# Editing a minibinder against a DUF3168 domain-containing protein

The starting design was a helical minibinder of 91 residues, modelled with its third and fourth helices against a DUF3168 domain-containing protein.

Target sequence: MIQVVEYVNELLWDIADPLGIDVHYEEAVGENIQLPYMVFDLQSDATASKYSEKFTVTVNIWGVSEHFKKLDIASQEIYDAVVNRTVIDPCKSLSIQTDFISRMNLPVDDLEMRCKEVRFSLVKYRTSGHDTK

Starting design: SLLGGRTFEDLIALPSAELIRVLHRAVARFQRAAARRRARIGSEARRRAVDAATSRKARRLKRLISRIYIALPFESDDYLRHLQDFRDEIN

A model of the two together, with the target as the first chain:
């Protein structure tokens, strides 16, 4: 679980940092939260196998009217980074497959606020064939 | 550097009280450096450039704090709240 959260956090920060977007895990907390920002969470899928764990990742990207182009760009870059992707990092013993689930604009009562949501699946494979404990 | 050359792995290996002190000093150094740079600026164009660079440094420090937060999920709520407070102070 922690390794998957670290992977998603770094993937989102790689996209967000050049756009000037902050990233939060689970919730944005504080009195001085800066816009735009994205917040992500992971939901573990109960159908995990002996060989893999499956997660649904939900990303919500928040901003006001001056940020709307950035929100669209971030949404698209997340899509591009996760659609039908396989990532293998032997140094971290990490084998991940992601795919896109959905993208939508969430309804917001505030006339100046927008929230774009991106959801994707993430399957983490266990290291090949043997365990250490 | 703000962290005295410590890596991420060095930071998460510290006792919680020591890590909080290290982060507190790093945030204070960042804020003082940002204020000094802004105080030297006489033109609007230079001010915008300094503000952009300051914002990039702020995001890098917030990104580090996010990594630490994620790496230490079983710490007390008080400890985790301190990490979020540092992000708020950087903003």
């Amino acid at each position: 679980m922690i390794q998957v959260v670290e992977y998603v956090n770094e993937l989102l920060w790689d996209i967000a940092d050049p756009l000037g977007i902050d990233v939060h895990y689970e919730e944005a907390v504080g009195e001085n939260i800066q816009l735009p920002y994205m917040v992500f969470d992971l939901q573990s899928d109960a159908t995990a196998s002996k060989y893999s764990e499956k997660f649904t990742v939900t990303v919500n990207i928040w901003g006001v009217s001056e940020h709307f182009k950035k929100l669209d760009i971030a949404s698209q870059e997340i899509y591009d980074a996760v659609v039908n992707r396989t990532v293998i990092d032997p140094c971290k013993s990490l084998s991940i497959q992601t795919d896109f689930i959905s993208r939508m604009n969430l309804p917001v009562d505030d006339l100046e606020m927008r929230c774009k949501e991106v959801r994707f699946s993430l399957v983490k494979y266990r290291t090949s064939g043997h365990d250490t404990k | 550097s703000l962290l005295g050359g410590r890596t991420f792995e060095d930071l998460i290996a510290l006792p919680s009280a020591e890590l909080i002190r290290v982060l507190h000093r790093a945030v204070a150094r960042f804020q003082r450096a940002a204020a000094r740079r802004r105080a030297r600026i006489g033109s609007e164009a230079r001010r915008r450039a300094v503000d952009a660079a300051t914002s990039r440094k702020a995001r890098r420090l917030k990104r580090l704090i996010s990594r630490i937060y994620i790496a230490l999920p079983f710490e007390s709520d008080d400890y985790l709240r301190h990490l979020q407070d540092f992000r708020d102070e950087i903003n």

On binder helix 3, Arg59, Arg60, Lys62 and Arg63 formed salt bridges with an acidic patch comprising target Glu10, Asp14, Asp17 and Asp22. Further along, binder Tyr69 and Ile70 rested against target Tyr25. Near the binder's end, Arg87 met target Val23 and His24, while Asp88 and Asn91 reached the target loop around Asn32.

All structures and outcomes here were computed, and none was tested by experiment. Each round edited the best design so far, called the parent.

## Round 1

Phenylalanine in place of Arg87 greatly impaired predicted binding. The arginine had hydrogen-bonded to the backbone of target Val23 and leaned on His24. A phenyl ring cannot make that bond, which may have mattered, but the variant could not be placed reliably on the target. The edit was dropped.

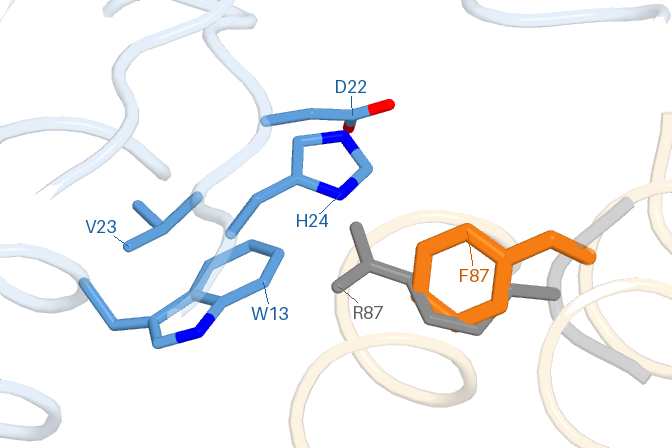
Phenylalanine (orange) in place of Arg87 (gray), overlaid on the parent's pose, with target Trp13, Asp22, Val23 and His24 in blue. Throughout, dashed lines are the polar contacts of just the one model drawn; the text counts only contacts that most of the models share.

## Round 2

With lysine in place of Pro73, the binder was predicted to hold the target much more firmly. Proline had only grazed target Ile2, whereas lysine lay against target Tyr25 and formed a salt bridge with Glu26. Binder Ser66 also gained hydrogen bonds to target Asn9 and Trp13. Both the added charge pair and the removal of a helix-disrupting proline plausibly helped. This became the parent.

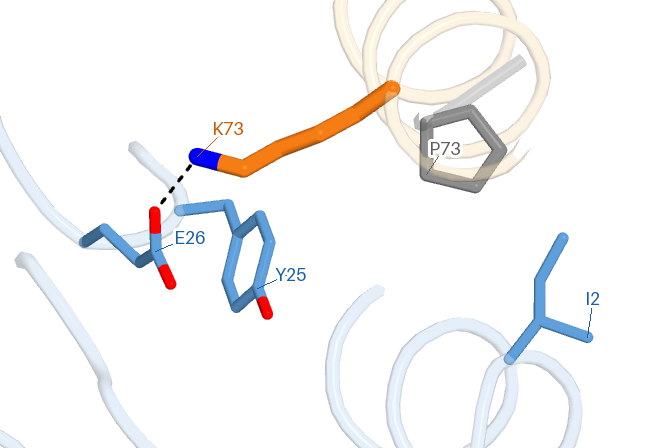
Lysine in place of Pro73, with target Ile2, Tyr25 and Glu26.

## Round 3

For predicted binding, phenylalanine in place of Ile70 was very harmful. Isoleucine had nestled among target Val5, Asn9 and Tyr25. The ring may have been too bulky there, though the variant gave no dependable binding arrangement to inspect. Ile70 stayed.

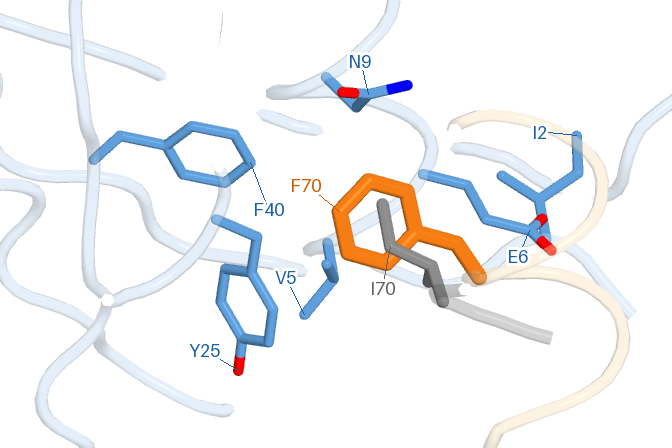
Phenylalanine in place of Ile70, with target Val5, Asn9, Tyr25 and their neighbours.

## Round 4

Introduced together, leucine in place of Lys62 and tyrosine in place of Phe74 severely impaired modelled binding. Leucine gave up the salt bridge to target Asp22. Phenylalanine had covered target Met1, Ile2 and Val5, while the more polar tyrosine merely brushed target Tyr25. Either loss on helix 3 could explain the result, and neither edit was kept.

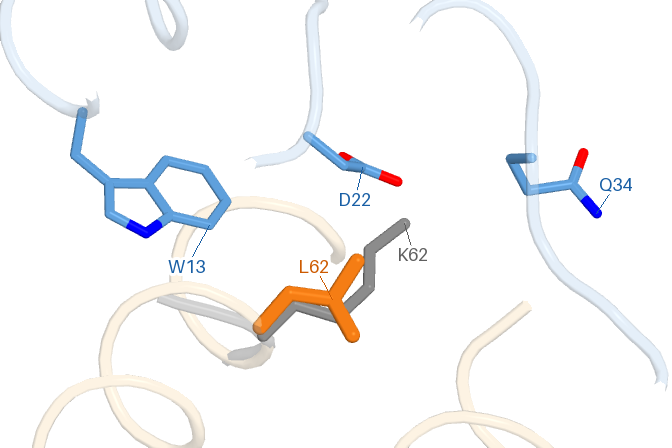
Leucine in place of Lys62, with target Trp13, Asp22 and Gln34.

## Round 5

With tryptophan in place of Arg87, the binder was expected to hold the target less firmly. The indole lay against target Trp13, Asp22 and His24, but the bond to the Val23 backbone disappeared, as did binder Asp88's bond to the backbone of target Asn32. Broader packing apparently did not repay those losses, and the parent stood.

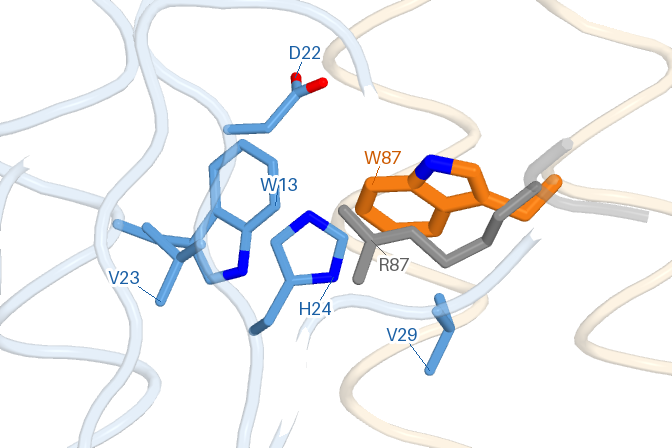
Tryptophan in place of Arg87, with target Trp13, Asp22, Val23 and His24.

## Round 6

For computed binding, glutamine in place of Asn91 was harmful. The binder's last residue traded a hydrogen bond to the backbone of target Asn32 for one to Gln34, and binder Ser66 lost its bonds to target Asn9 and Trp13. The longer amide may have fitted the target loop less well, and it was not kept.

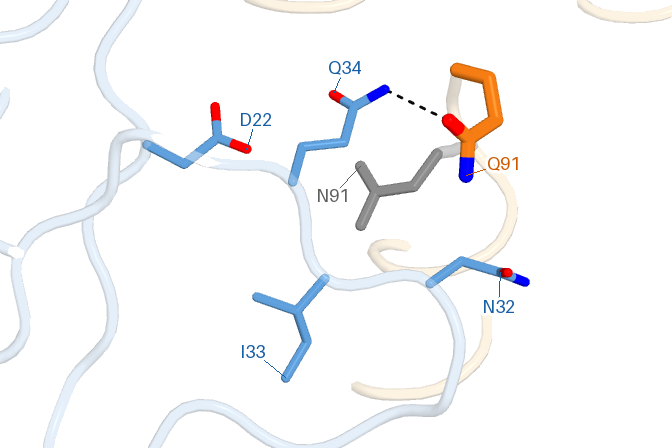
Glutamine in place of Asn91, with target Asn32, Ile33 and Gln34.

## Round 7

On helix 2, asparagine in place of the binder's His24 impaired predicted binding. Neither residue touched the target consistently, so the contacts did not explain the result. The histidine stayed.

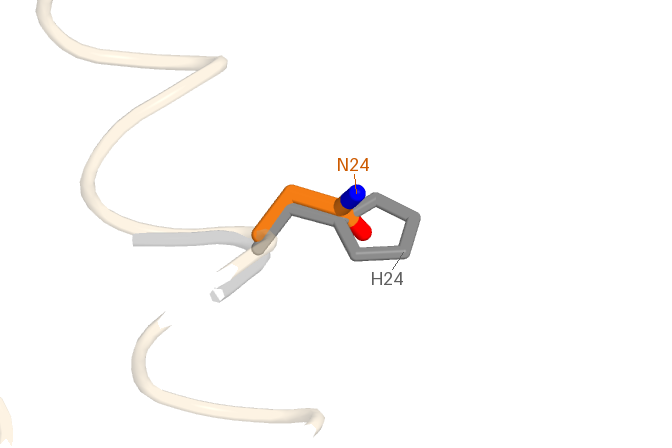
Asparagine in place of binder His24, with no target residue near enough to draw.

## Round 8

With asparagine in place of Ile70 and tyrosine in place of Asp88, the modelled binder held the target far less firmly. Asn70 hydrogen-bonded to target Asn9 but put a polar amide against Val5 and Tyr25. Tyr88 bonded to the backbone of target Val29, giving up aspartate's bonds to target Glu31 and Asn32. Either exchange could have been costly, and both were discarded.

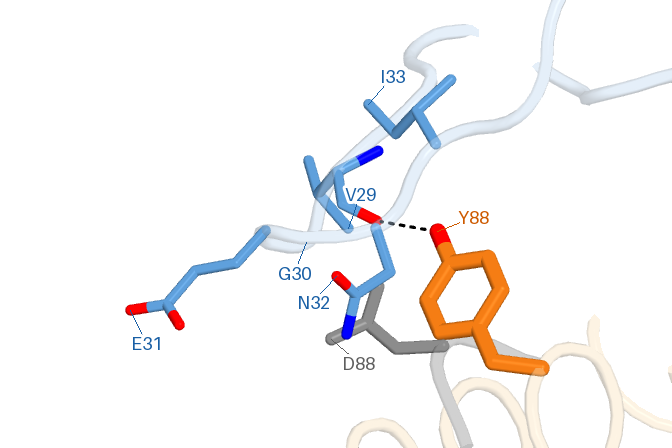
Tyrosine in place of Asp88, with the target stretch from Val29 to Ile33.

## Round 9

For predicted binding, leucine in place of Arg87 was detrimental. Leucine scarcely reached target His24, and binder Asp88 lost packing against target Glu31 and Asn32. Like both aromatic replacements, leucine lacked arginine's long, flexible reach and charged tip, which this strand edge seemed to favor in these parents. Arg87 remained.

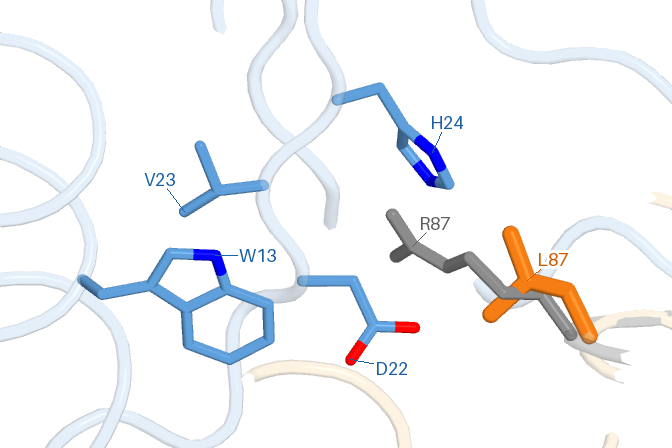
Leucine in place of Arg87, with target Trp13, Asp22, Val23 and His24.

## Round 10

When introduced into the parent, leucine in place of Arg63 improved predicted binding. It kept the contact with target Trp13 but surrendered salt bridges to Glu10, Asp14 and Asp17. Meanwhile helix 2 engaged: binder His24 met target Val29 and Gly30, and binder Arg25 paired with target Glu31. These gains may have outweighed the losses, which included binder Arg87's bond to target Val23. The variant became the parent.

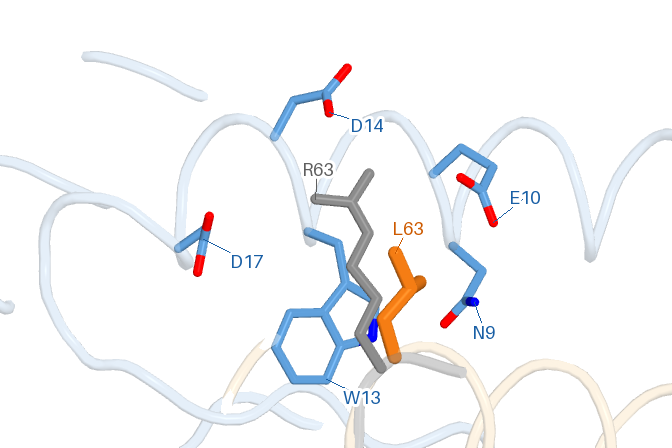
Leucine in place of Arg63, with target Glu10, Trp13, Asp14 and Asp17.

## Round 11

With arginine in place of Leu63 and phenylalanine in place of Arg87, the binder was predicted to hold the target less firmly. Arg63 regained salt bridges to target Glu10 and Asp14. Phe87 touched target Asp22 and His24, where the parent's arginine had made no lasting contact. However, the new helix 2 contacts vanished, which may account for the decline. Neither edit was carried forward.

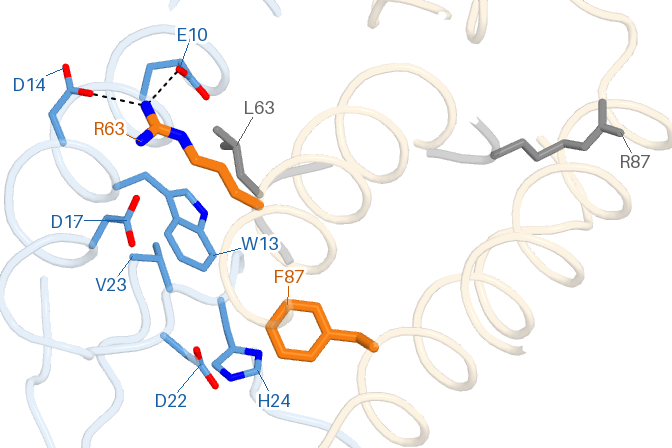
Arginine in place of Leu63 and phenylalanine in place of Arg87, with target Glu10, Trp13, Asp14, Asp22 and His24.

## Round 12

For modelled binding, valine in place of Ala58 together with arginine in place of Leu63 was beneficial. Arg63 paired with target Glu10, Asp14 and Asp17 and bonded to the Glu10 backbone, and this time binder Arg25 kept its bridge to target Glu31. Binder Arg59 also gained a bond to the backbone of target Ile21.

Neither alanine nor valine at position 58 made a stable target contact. Yet valine alone distinguished this design from that of round 2, suggesting an indirect benefit, perhaps in how helix 3 sat. Both edits entered the new parent.

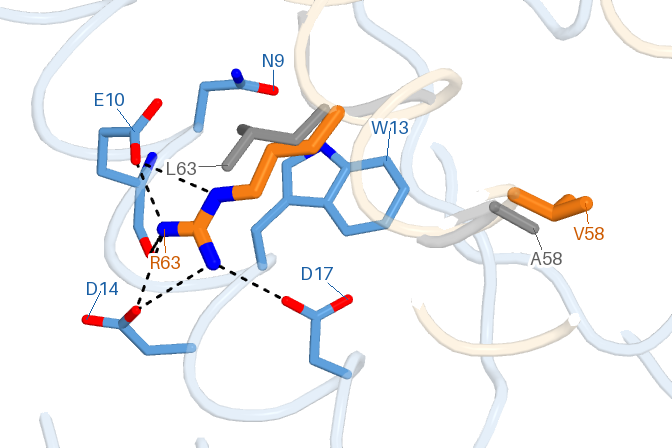
Arginine in place of Leu63 and valine in place of Ala58, with target Glu10, Trp13, Asp14 and Asp17.

## Round 13

Methionine in place of Tyr69 sharply impaired computed binding. Tyrosine had rested on target Tyr25 and Val29, while methionine found no consistent partner. The binder shifted, bringing its Phe8 onto target Ile2 and Glu6 and separating its Arg25 from target Glu31. The flat ring probably helped set the binder's orientation, and it was retained.

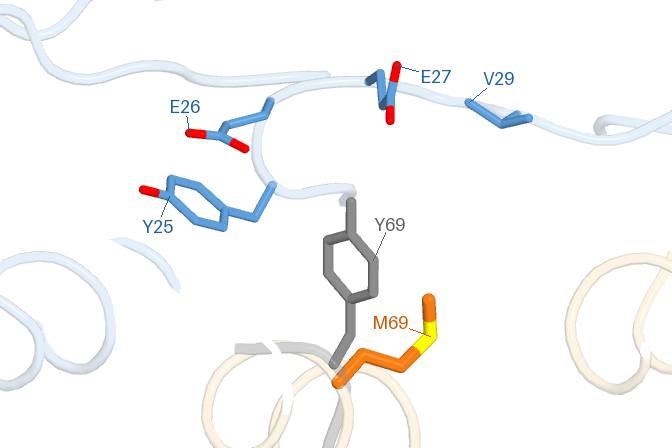
Methionine in place of Tyr69, with target Tyr25, Glu26, Glu27 and Val29.

## Round 14

With tyrosine in place of Ile70, the binder was expected to grip the target less firmly. Tyrosine kept the contacts with target Val5, Asn9 and Tyr25 and added Ile2 and Glu6. As with phenylalanine, a ring seemed a poorer fit for this site, even though it touched more of the target. The parent was unchanged.

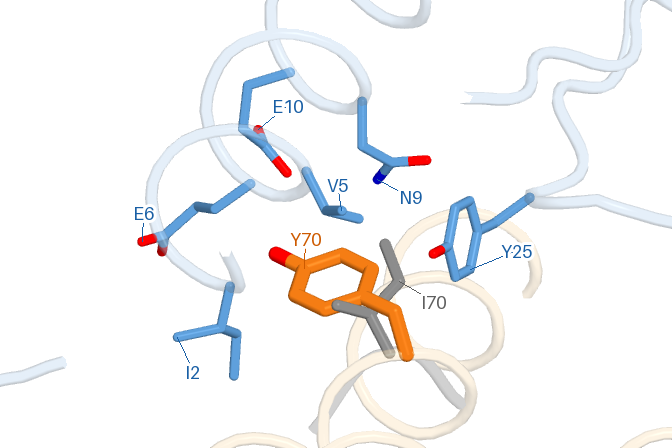
Tyrosine in place of Ile70, with target Ile2, Val5, Glu6, Asn9 and Tyr25.

## Round 15

For predicted binding, methionine in place of Leu14 with aspartate in place of Ser76 was essentially inconsequential. Both lay in binder loops, and position 14 had no regular target contact before or after. Asp76 settled against target Ile2, which serine had only skimmed, but brought its negative charge near target Glu6. These effects may have cancelled, and the edits were not adopted.

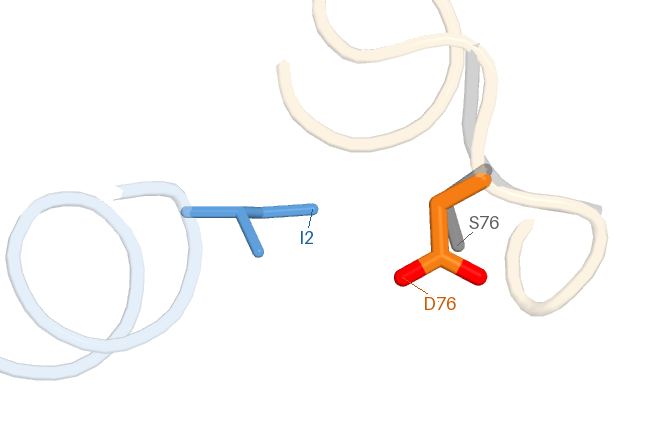
Aspartate in place of Ser76, with target Ile2.

## Round 16

Introduced together, arginine in place of Lys73 and histidine in place of Phe74 greatly impaired predicted binding. Arginine preserved the salt bridge to target Glu26 and touched Tyr25. Histidine lost phenylalanine's hold on target Met1, Ile2, Val5 and Tyr25. Uncovering that hydrophobic patch was the likelier cause, although the edits were not tried separately. Both were dropped.

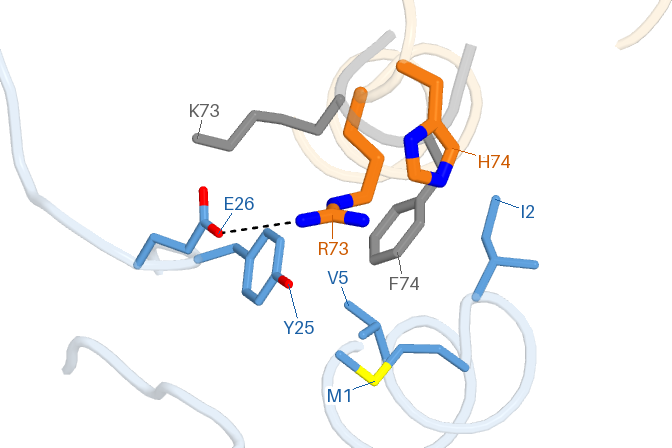
Histidine in place of Phe74 and arginine in place of Lys73, with target Met1, Ile2, Val5, Tyr25 and Glu26.

## Round 17

With glutamate in place of Ala71, the modelled binder held the target about as firmly. Alanine had lightly touched target Ile2, and glutamate came near the similarly charged target Glu6. A flexible side chain at the rim of the interface may tolerate such repulsion. The parent kept Ala71.

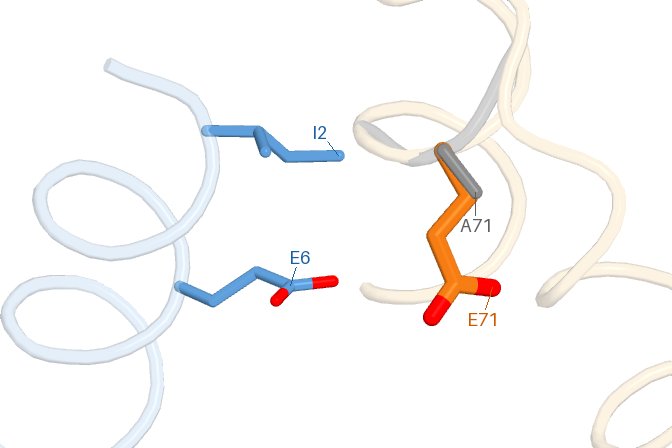
Glutamate in place of Ala71, with target Ile2 and Glu6.

## Round 18

For computed binding, valine in place of Ile70 was very harmful. Valine still met target Val5, Asn9 and Tyr25, and also Glu6, but salt bridges broke between binder Arg25 and target Glu31 and between binder Arg67 and target Glu10. A side chain one carbon smaller may have changed how the helix was seated. The edit was discarded.

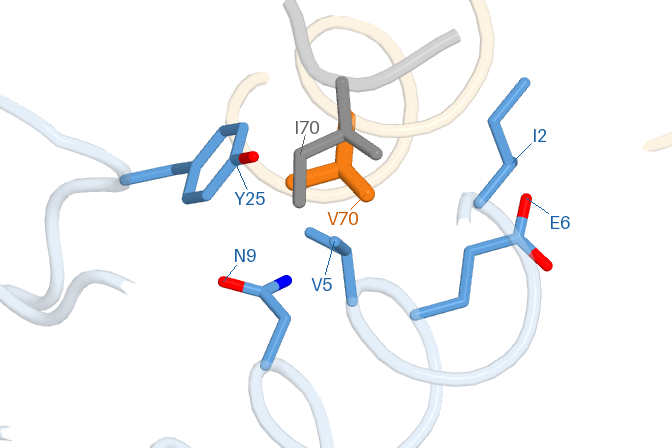
Valine in place of Ile70, with target Val5, Glu6, Asn9 and Tyr25.

## Round 19

Tyrosine in place of Ala71 strongly impaired predicted binding. Like alanine, it hardly reached target Ile2, so its own contacts offered no explanation. Elsewhere, binder Arg25, Tyr69 and Phe74 lost touch with target Glu31, Val29 and Tyr25, respectively. Since glutamate had been tolerated, the ring's rigid bulk may have disturbed the fit. The parent stood.

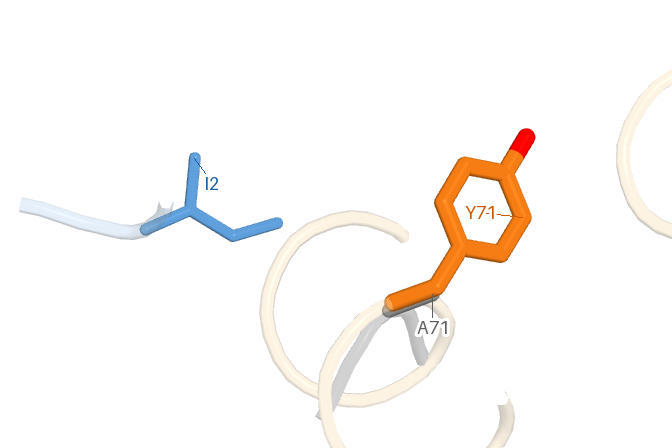
Tyrosine in place of Ala71, with target Ile2.

## The best design and what the target favored

The design from round 12 was the best overall, with far better predicted binding than the start and a confidently modelled interface. It carried valine in place of Ala58 and lysine in place of Pro73.

Final design: SLLGGRTFEDLIALPSAELIRVLHRAVARFQRAAARRRARIGSEARRRAVDAATSRKVRRLKRLISRIYIALKFESDDYLRHLQDFRDEIN

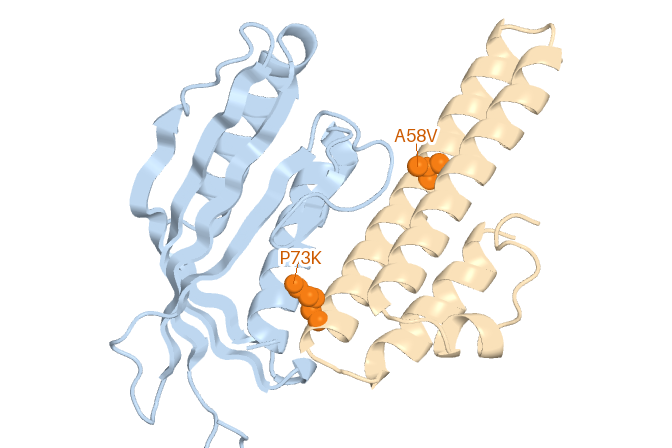
The final complex, with the target in pale blue, the binder in pale orange and side chains that differ from the start as orange spheres.

The predictions favored an interface carried by binder helix 3, with a closely fitted hydrophobic core. Position 70 called for isoleucine against target Val5, Asn9 and Tyr25, since both smaller and aromatic residues fared worse. Position 69 suited a tyrosine ring over target Tyr25 and Val29. Phenylalanine at 74 covered the target's hydrophobic N-terminus, though its replacements were tried only alongside other edits.

Around that core, the predictions generally favored positive side chains facing target acids: Lys73 toward Glu26, Arg25 toward Glu31, and Arg59, Lys62, Arg63 and Arg67 along the acidic patch. Leucine also served at 63, so those salt bridges were not indispensable. Binder Ser66 added hydrogen bonds to target Asn9 and Trp13, and Val58 seemed to help indirectly.

The modelled results argued against proline at 73, a bulky ring at 71 and probably more polar rings at 74. They also disfavored hydrophobic replacements for binder Arg87, glutamine at 91 and asparagine at 24 in the parents where these were tried.